The target is a winged helix family transcriptional regulator from Chloroflexota, possibly a single domain of it.

Target sequence: MSSDDTSGLKISNVTIDREGRQVYCCGQPVELTWLQFNLLVYLCDNANRVCFYDELLEHAWHYDPDPGDWPIVRLAISRLRKSFQDCLNCKGVSLQIRTVRQIGYSVQISKSSQTGNM

Starting minibinder: QNKNLSLEELFELYEQELNDKFKKTAKKLGLKPSKEEDNKKIMKLMKKDIKEMVKRIKEKEKAQ

In silico complex, binder last:
């Protein structure tokens, strides 16, 4: 295993069932809309790198990107964070969506603790 | 009613409306959303609805 080959399906205690389009955190279902699921899967498939605003609009919304539409991405990311907020109380869960201001977002796949900025 | 909703709450309502319509469209056409080709077809059919949601959110953001 040269790298994390389990991308897109498991992030710590978060499981993504692509065929059922269902997400679980610690065995509990997380309700996501169609568009939210598309966004999450894309971010997870491209974990540990920054996904640009225009890239997210194009791939998650199938939409010709326009900077005036970037607020939609911000709102969708905020919704994803909230959807996993209750999940953060279960042991070992670490779905972290990092904001890179004015550029985009990144899902960080990390171990149970990531101390300090590297 | 969309009266005193925050921008985030309004976005959630619109996304839920789109989600319901997405499911109805998939069912009506016998498409399976887990199949990439079918998902793309449904998204293309809903492009106008997605654009309308974007427009409404941008208008709400400008108003506040």
């Amino acid at each position: 295993m040269s790298s994390d080959d389990t991308s897109g399906l498991k992030i710590s205690n978060v499981t993504i069932d692509r065929e059922g389009r269902q997400v679980y955190c610690c065995g509990q279902p997380v309700e996501l809309t169609w568009l939210q699921f598309n966004l999450l899967v894309y971010l997870c498939d491209n974990a540990n790198r920054v996904c640009f605003y225009d890239e997210l609009l194009e791939h998650a919304w199938h939409y010709d990107p326009d900077p005036g539409d970037w607020p939609i991405v911000r709102l969708a990311i905020s919704r994803l964070r909230k959807s996993f907020q209750d999940c953060l109380n279960c042991k070992g869960v670490s779905l972290q969506i990092r904001t890179v201001r004015q550029i985009g977002y990144s899902v960080q796949i990390s171990k149970s603790s990531q101390t300090g900025n590297m | 009613q969309n009266k005193n909703l925050s921008l985030e709450e309004l976005f959630e309502l619109y996304e839920q409306e789109l989600n319901d319509k997405f499911k109805k469209t998939a069912k009506k056409l016998g498409l399976k959303p887990s199949k990439e080709e079918d998902n793309k077809k449904i998204m293309k059919l809903m492009k106008k609805d997605i654009k309308e949601m974007v427009k409404r959110i941008k208008e709400k953001e400008k108003a506040q």

All structures and outcomes here were computed, and none was checked by experiment.

## Mutant 1: position 11

Phe11→Met, in the binder's first helix, was predicted to be deleterious relative to the starting design. Both side chains lay against Ile72, Leu75, Ala76 and Arg79 on a target helix, and the mutant even added contacts elsewhere. The contacts therefore did not explain the loss, though a rigid ring may cover this largely nonpolar patch better than a flexible chain.

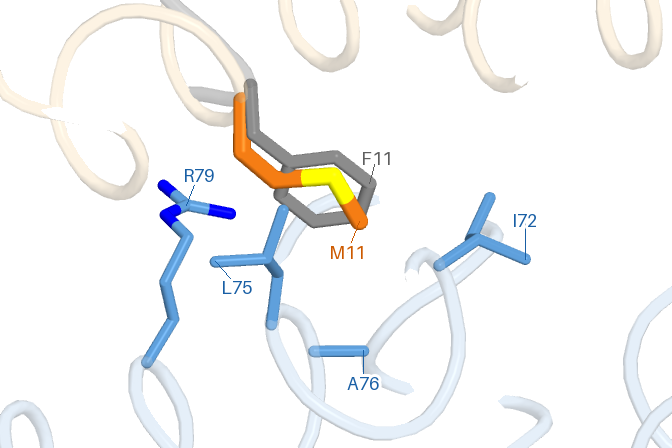
Phe11→Met, with the old side chain in gray, the new one in orange, and target Ile72, Leu75, Ala76 and Arg79 in blue. Throughout, dashed lines are the polar contacts of just the one model drawn; some don't hold up in repeat predictions, and the text doesn't count them.

## Mutant 2: position 7

Leu7→Phe was also predicted to be deleterious. The ring met target Leu75, just as leucine had, so the extra bulk found no new partner. Elsewhere, binder Glu15 settled against target Thr33, while binder Glu61 lost its salt bridge to target Arg74, which may have contributed to the decline.

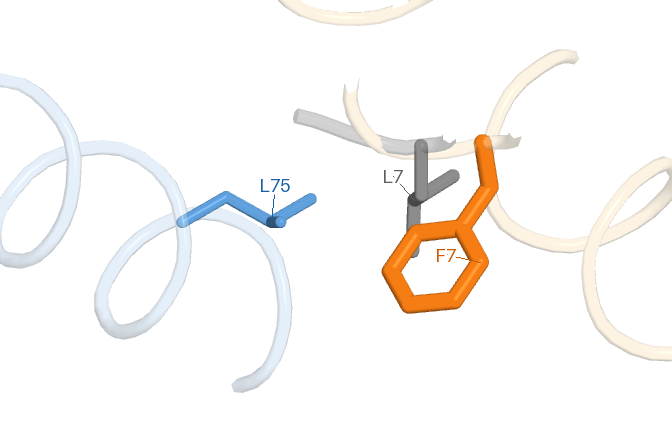
Leu7→Phe beside target Leu75.

## Mutant 3: position 19

The prediction for Asn19→Trp was strongly deleterious. Asparagine had rested on target Thr33 and hydrogen-bonded to the backbone of target Trp34. The mutant could not be placed reliably on the target, so its contacts were unknown. A backbone hydrogen bond demands a close approach, which a bulky indole probably prevented.

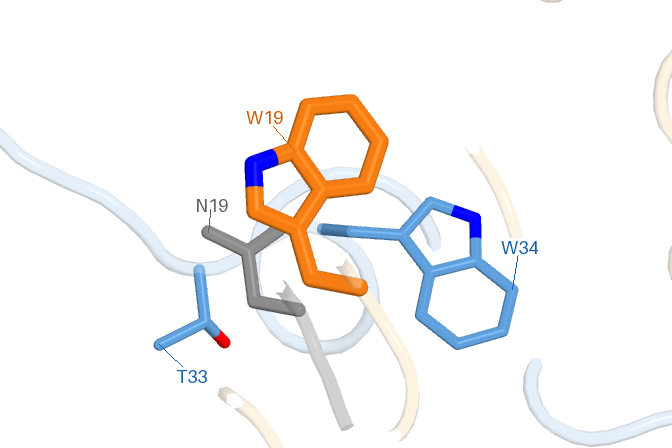
Asn19→Trp with target Thr33 and Trp34.

## Mutant 4: positions 7, 22 and 57

Together, Leu7→Arg/Phe22→Leu/Ile57→Asp were predicted to be deleterious. Binder Arg7 left target Leu75 and only grazed Pro71, while the smaller binder Leu22 stayed on target Trp34. In the binder's second helix, position 57 moved from target Ile72 to Leu75, putting a carboxylate against a hydrocarbon side chain. Salt bridges from binder Lys58 and Glu61 also disappeared, although binder Lys51 formed one with target Asp69. Placing charges at nonpolar contacts was a plausible cost, but no mutation was tested alone.

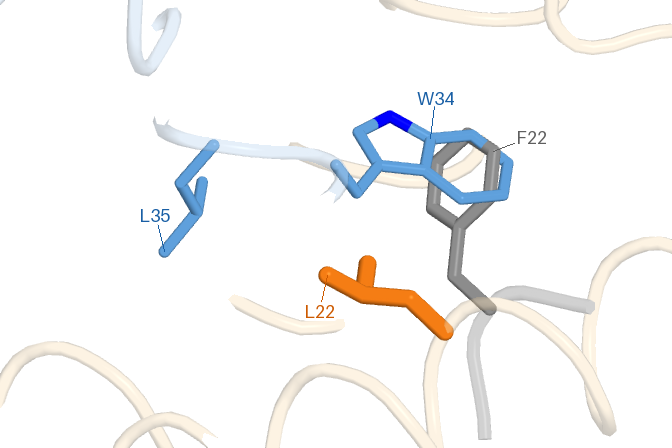
Phe22→Leu next to target Trp34 and Leu35.

## Mutant 5: positions 11 and 39

Phe11→Tyr/Asn39→Leu was predicted to be beneficial and became the best design so far. Tyrosine kept the ring on target Ile72, Leu75, Ala76 and Arg79, adding a hydroxyl that might suit the patch's polar edge. Binder Asn39 had leaned on target Trp34, whereas leucine only brushed target Arg21 and Asn38. Binder Glu15 also gained packing against target Thr33, Leu35 and Arg79, while some other contacts lapsed. Neither mutation could be credited separately.

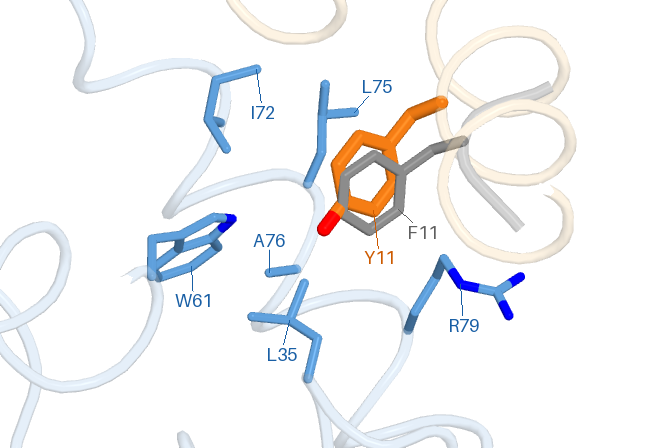
Phe11→Tyr among target Ile72, Leu75, Ala76 and Arg79.

## Mutant 6: positions 12 and 43

On that new background, Glu12→Asp/Met43→Val was predicted to be deleterious. The shorter acid still formed a salt bridge with target Arg79, although binder Glu15 lost its own and engaged target Gln36 instead. Binder Met43 had spanned target Trp34, Trp61 and His62, and valine no longer reached Trp61. Either the poorer aromatic packing or the rearrangement around the arginine could have been responsible.

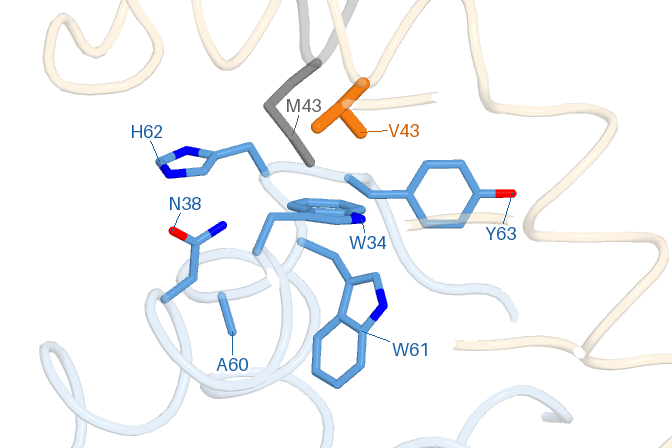
Met43→Val facing target Trp34, Trp61 and His62.

## Mutant 7: positions 11 and 50

A deleterious effect was predicted for Tyr11→Phe/Ile50→Val. The restored phenylalanine touched the same target residues as tyrosine. Binder Ile50 had sat against target Trp34, Trp61 and Tyr63, and valine, one carbon smaller, lost Trp61. This again suggested that reaching that tryptophan mattered, though removal of the tyrosine hydroxyl could also have counted.

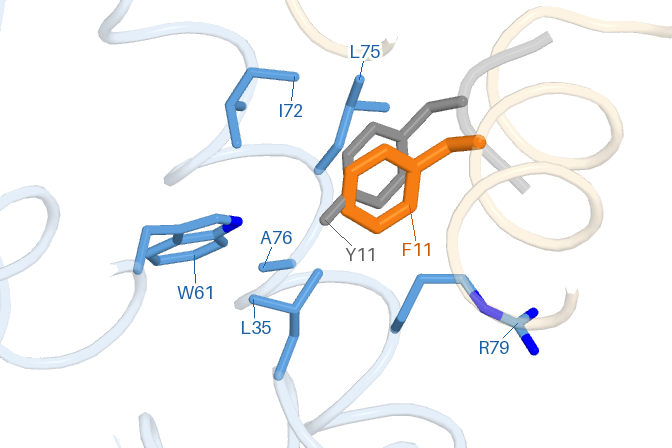
Tyr11→Phe with target Ile72, Leu75, Ala76 and Arg79.

## Mutant 8: positions 19 and 47

Asn19→Leu/Lys47→Ile was predicted to be severely deleterious. No trustworthy model of the complex emerged. Binder Lys47 had lacked a stable partner in the best design so far, so suspicion fell mainly on binder Asn19. Leucine is close to asparagine in size, but its side chain cannot hydrogen-bond to the backbone of target Trp34.

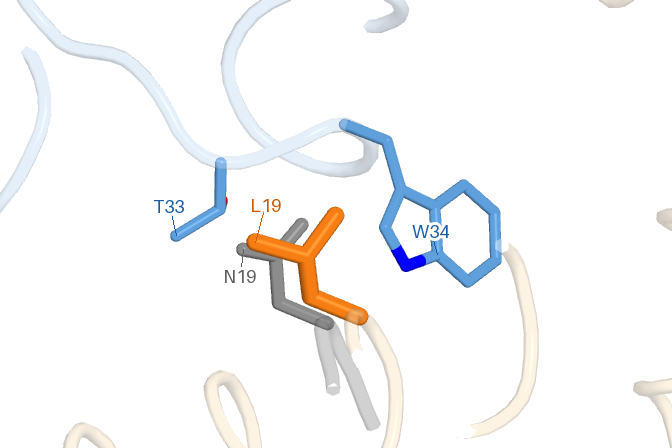
Asn19→Leu beside target Thr33 and Trp34.

## Mutant 9: positions 12, 15 and 43

The combination Glu12→Ala/Glu15→Gln/Met43→Ile was likewise predicted to be strongly deleterious. Both binder glutamates had formed salt bridges with target Arg79, and both replacements were uncharged. Isoleucine also put a shorter, branched chain where methionine had reached target Trp61. The binding mode became uncertain, so lost charge pairing and poorer packing were only likely explanations.

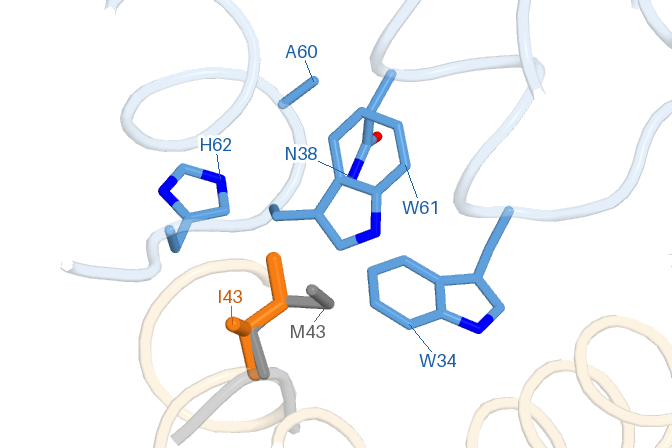
Met43→Ile near target Trp34, Trp61 and His62.

## Mutant 10: positions 33, 43 and 54

For Pro33→Leu/Met43→Val/Val54→Ile, the predicted effect was strongly deleterious. Binder Val43 again fell short of target Trp61, and Ile54 added target Tyr63 to its contacts with Asp69 and Ile72 without rescuing the design. In the binder's loop, leucine skimmed target Arg21 much as proline had. The contacts did not account for so large a drop, although removing proline may have loosened the loop.

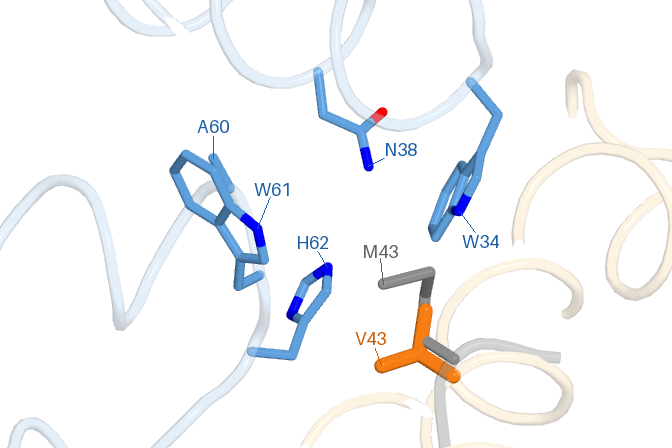
Met43→Val with target Trp34, Asn38, Ala60, Trp61 and His62.

## Mutant 11: positions 47, 56 and 62

Lys47→Gln/Arg56→Ala/Lys62→Ala was predicted to be beneficial, and all three mutations were carried forward. Where binder Lys47 had made no lasting contact, glutamine hydrogen-bonded to the backbone of His62 in a target loop. Binder positions 56 and 62 had no regular partner before or after. The new bond was the most visible explanation, but the alanines could also have helped by favoring the helix or reducing positive charge.

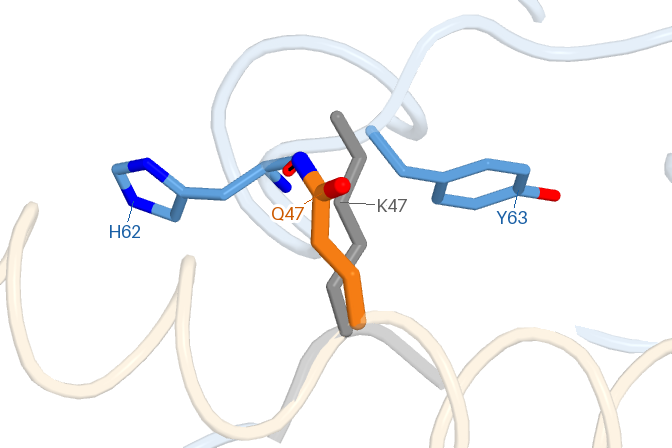
Lys47→Gln alongside target His62 and Tyr63.

## Mutant 12: positions 19, 43 and 51

Against the updated design, Asn19→Gly/Met43→Leu/Lys51→Pro was predicted to be highly deleterious. The binder's position on the target could no longer be established. Glycine removed the amide that had bonded to target Trp34, leucine shortened the reach toward target Trp61, and proline replaced a lysine lying on target Tyr63. Glycine and proline also tend to destabilize helices, so the fold itself may have suffered.

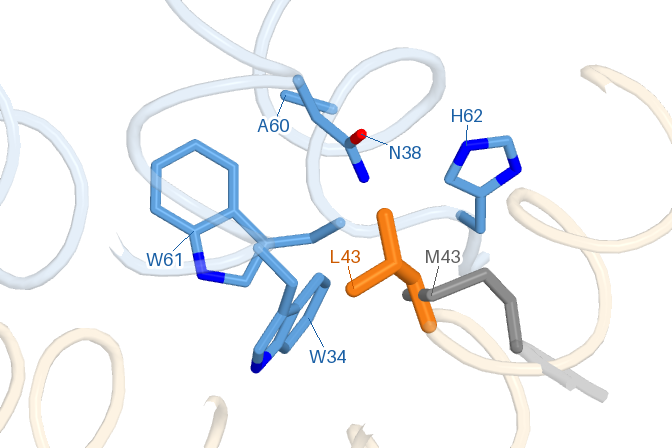
Met43→Leu, laid onto the earlier design's pose, with target Trp34, Trp61 and His62.

## Mutant 13: positions 11 and 12

Tyr11→Arg/Glu12→Arg was predicted to be strongly deleterious as well. Tyrosine had covered the patch around target Ile72 and Leu75, and glutamate had paired with target Arg79. The mutant gave no dependable complex to inspect, but two arginines would presumably have repelled Arg79 while sacrificing the aromatic packing.

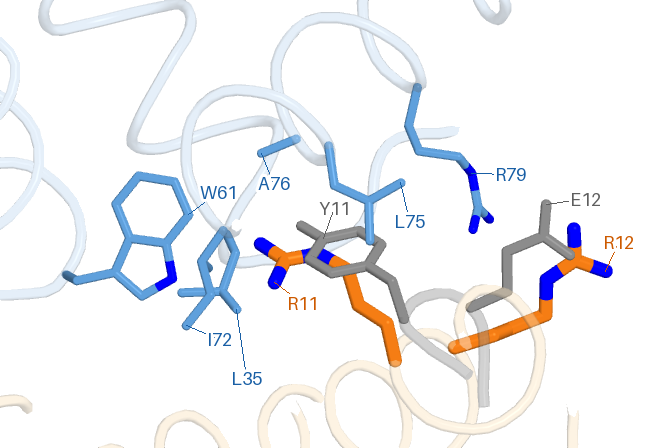
Tyr11→Arg/Glu12→Arg with target Ile72, Leu75, Ala76 and Arg79.

## Mutant 14: position 34

In the binder's loop, Ser34→Trp was predicted to be deleterious. Serine had both touched target Glu19 and hydrogen-bonded to its backbone, whereas tryptophan kept only the packing. Farther away, binder Lys51 lost target Tyr63 and binder Ile57 regained target Ile72. The larger surface apparently did not compensate for a small, well-placed hydrogen-bonding group.

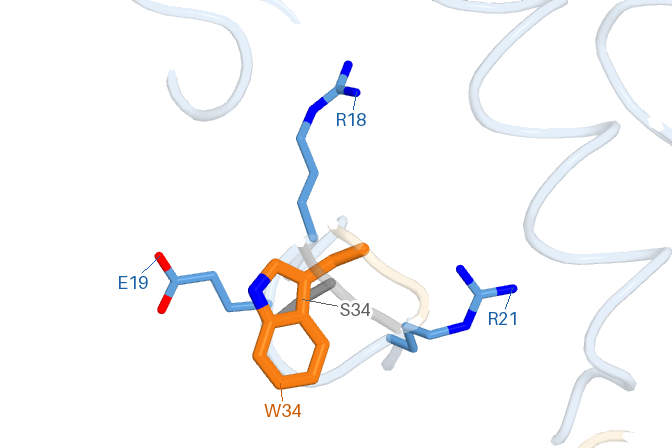
Binder Ser34→Trp near target Arg18, Glu19 and Arg21.

## Mutant 15: position 15

Glu15→Asp was predicted to be beneficial and was kept. Aspartate retained the hydrogen bond and packing with target Thr33, but gave up target Gln36 and the salt bridge to Arg79. The surrounding packing shifted: binder Phe22 gained target Leu35, and target Trp34 met binder Ala26 and Pro33 while losing packing with Asn19, Met43 and Ile50. The shorter acid may have held the threonine with less conformational freedom, or let the helix seat differently.

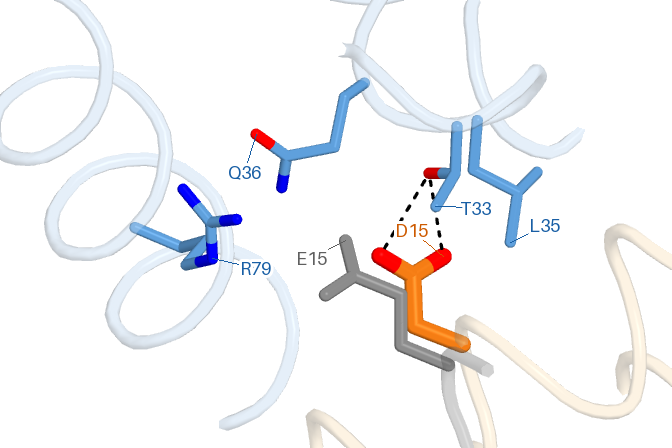
Glu15→Asp among target Thr33, Leu35, Gln36 and Arg79.

## Mutant 16: positions 7, 16 and 39

Compared with the best design so far, Leu7→Tyr/Gln16→Arg/Leu39→Met was predicted to be deleterious. Tyrosine stayed on target Leu75, and arginine lost glutamine's faint contact with target Thr33. Binder Leu39 had by now settled on target Trp34, and methionine kept that contact while adding His62. Binder Glu8, however, lost its salt bridge to target Lys82. The neighboring ring at position 7 may have disturbed it, though the three effects could not be separated.

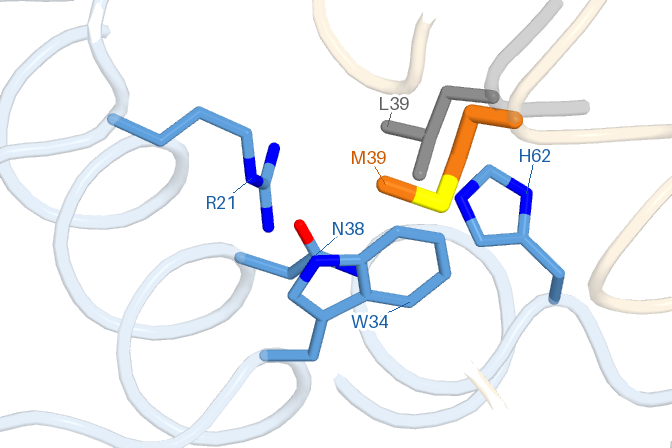
Leu39→Met with target Arg21, Trp34, Asn38 and His62.

## The final design

The best design overall was mutant 15, which carried Phe11→Tyr/Glu15→Asp/Asn39→Leu/Lys47→Gln/Arg56→Ala/Lys62→Ala. Together these mutations were predicted to be strongly beneficial relative to the start, and the interface was modelled with confidence.

Final sequence: QNKNLSLEELYELYDQELNDKFKKTAKKLGLKPSKEEDLKKIMKLMQKDIKEMVKAIKEKEAAQ

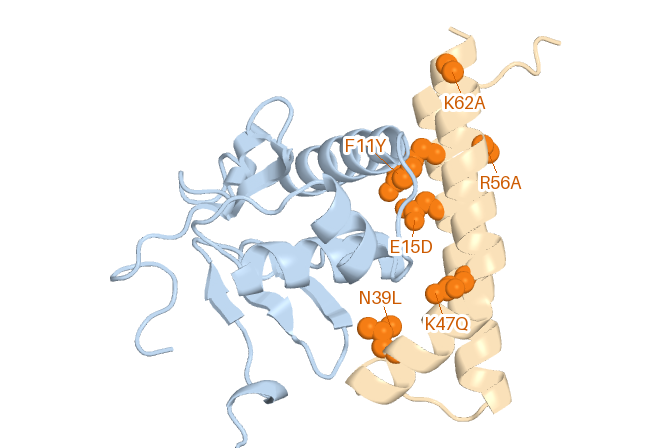
The whole final complex, with the target in pale blue, the binder in pale orange, and side chains that differ from the start as orange spheres.

## What the target wants

The predictions favored nonpolar cover for the target helix bearing Ile72, Leu75 and Ala76, supplied by an aromatic ring at binder position 11 together with Leu7, Met53, Val54 and Ile57. Target Trp34 was surrounded by binder Phe22, Ala26, Pro33, Leu39 and Ile42. Target Trp61 appeared to need the full reach of binder Met43 and Ile50, although these were only ever changed alongside other residues.

Compact polar side chains were favored at close approaches: binder Asp15 at target Thr33, binder Asn19 at the backbone of target Trp34, and binder Ser34 beside target Glu19. Binder Gln47 added a bond to the backbone of target His62. Salt bridges joined binder Glu8, Glu12, Lys58 and Glu61 to target Lys82, Arg79, Asp69 and Arg74, respectively.

Single mutations argued against methionine at binder position 11, phenylalanine at 7, and tryptophan at 19 or 34. Less directly, the combinations argued against charges on nonpolar patches, removing the acids facing target Arg79, shortening binder residues 43 or 50, and putting glycine or proline in the helices. Overall, the predictions favored side chains of suitable length and hydrogen-bonding ability over added bulk.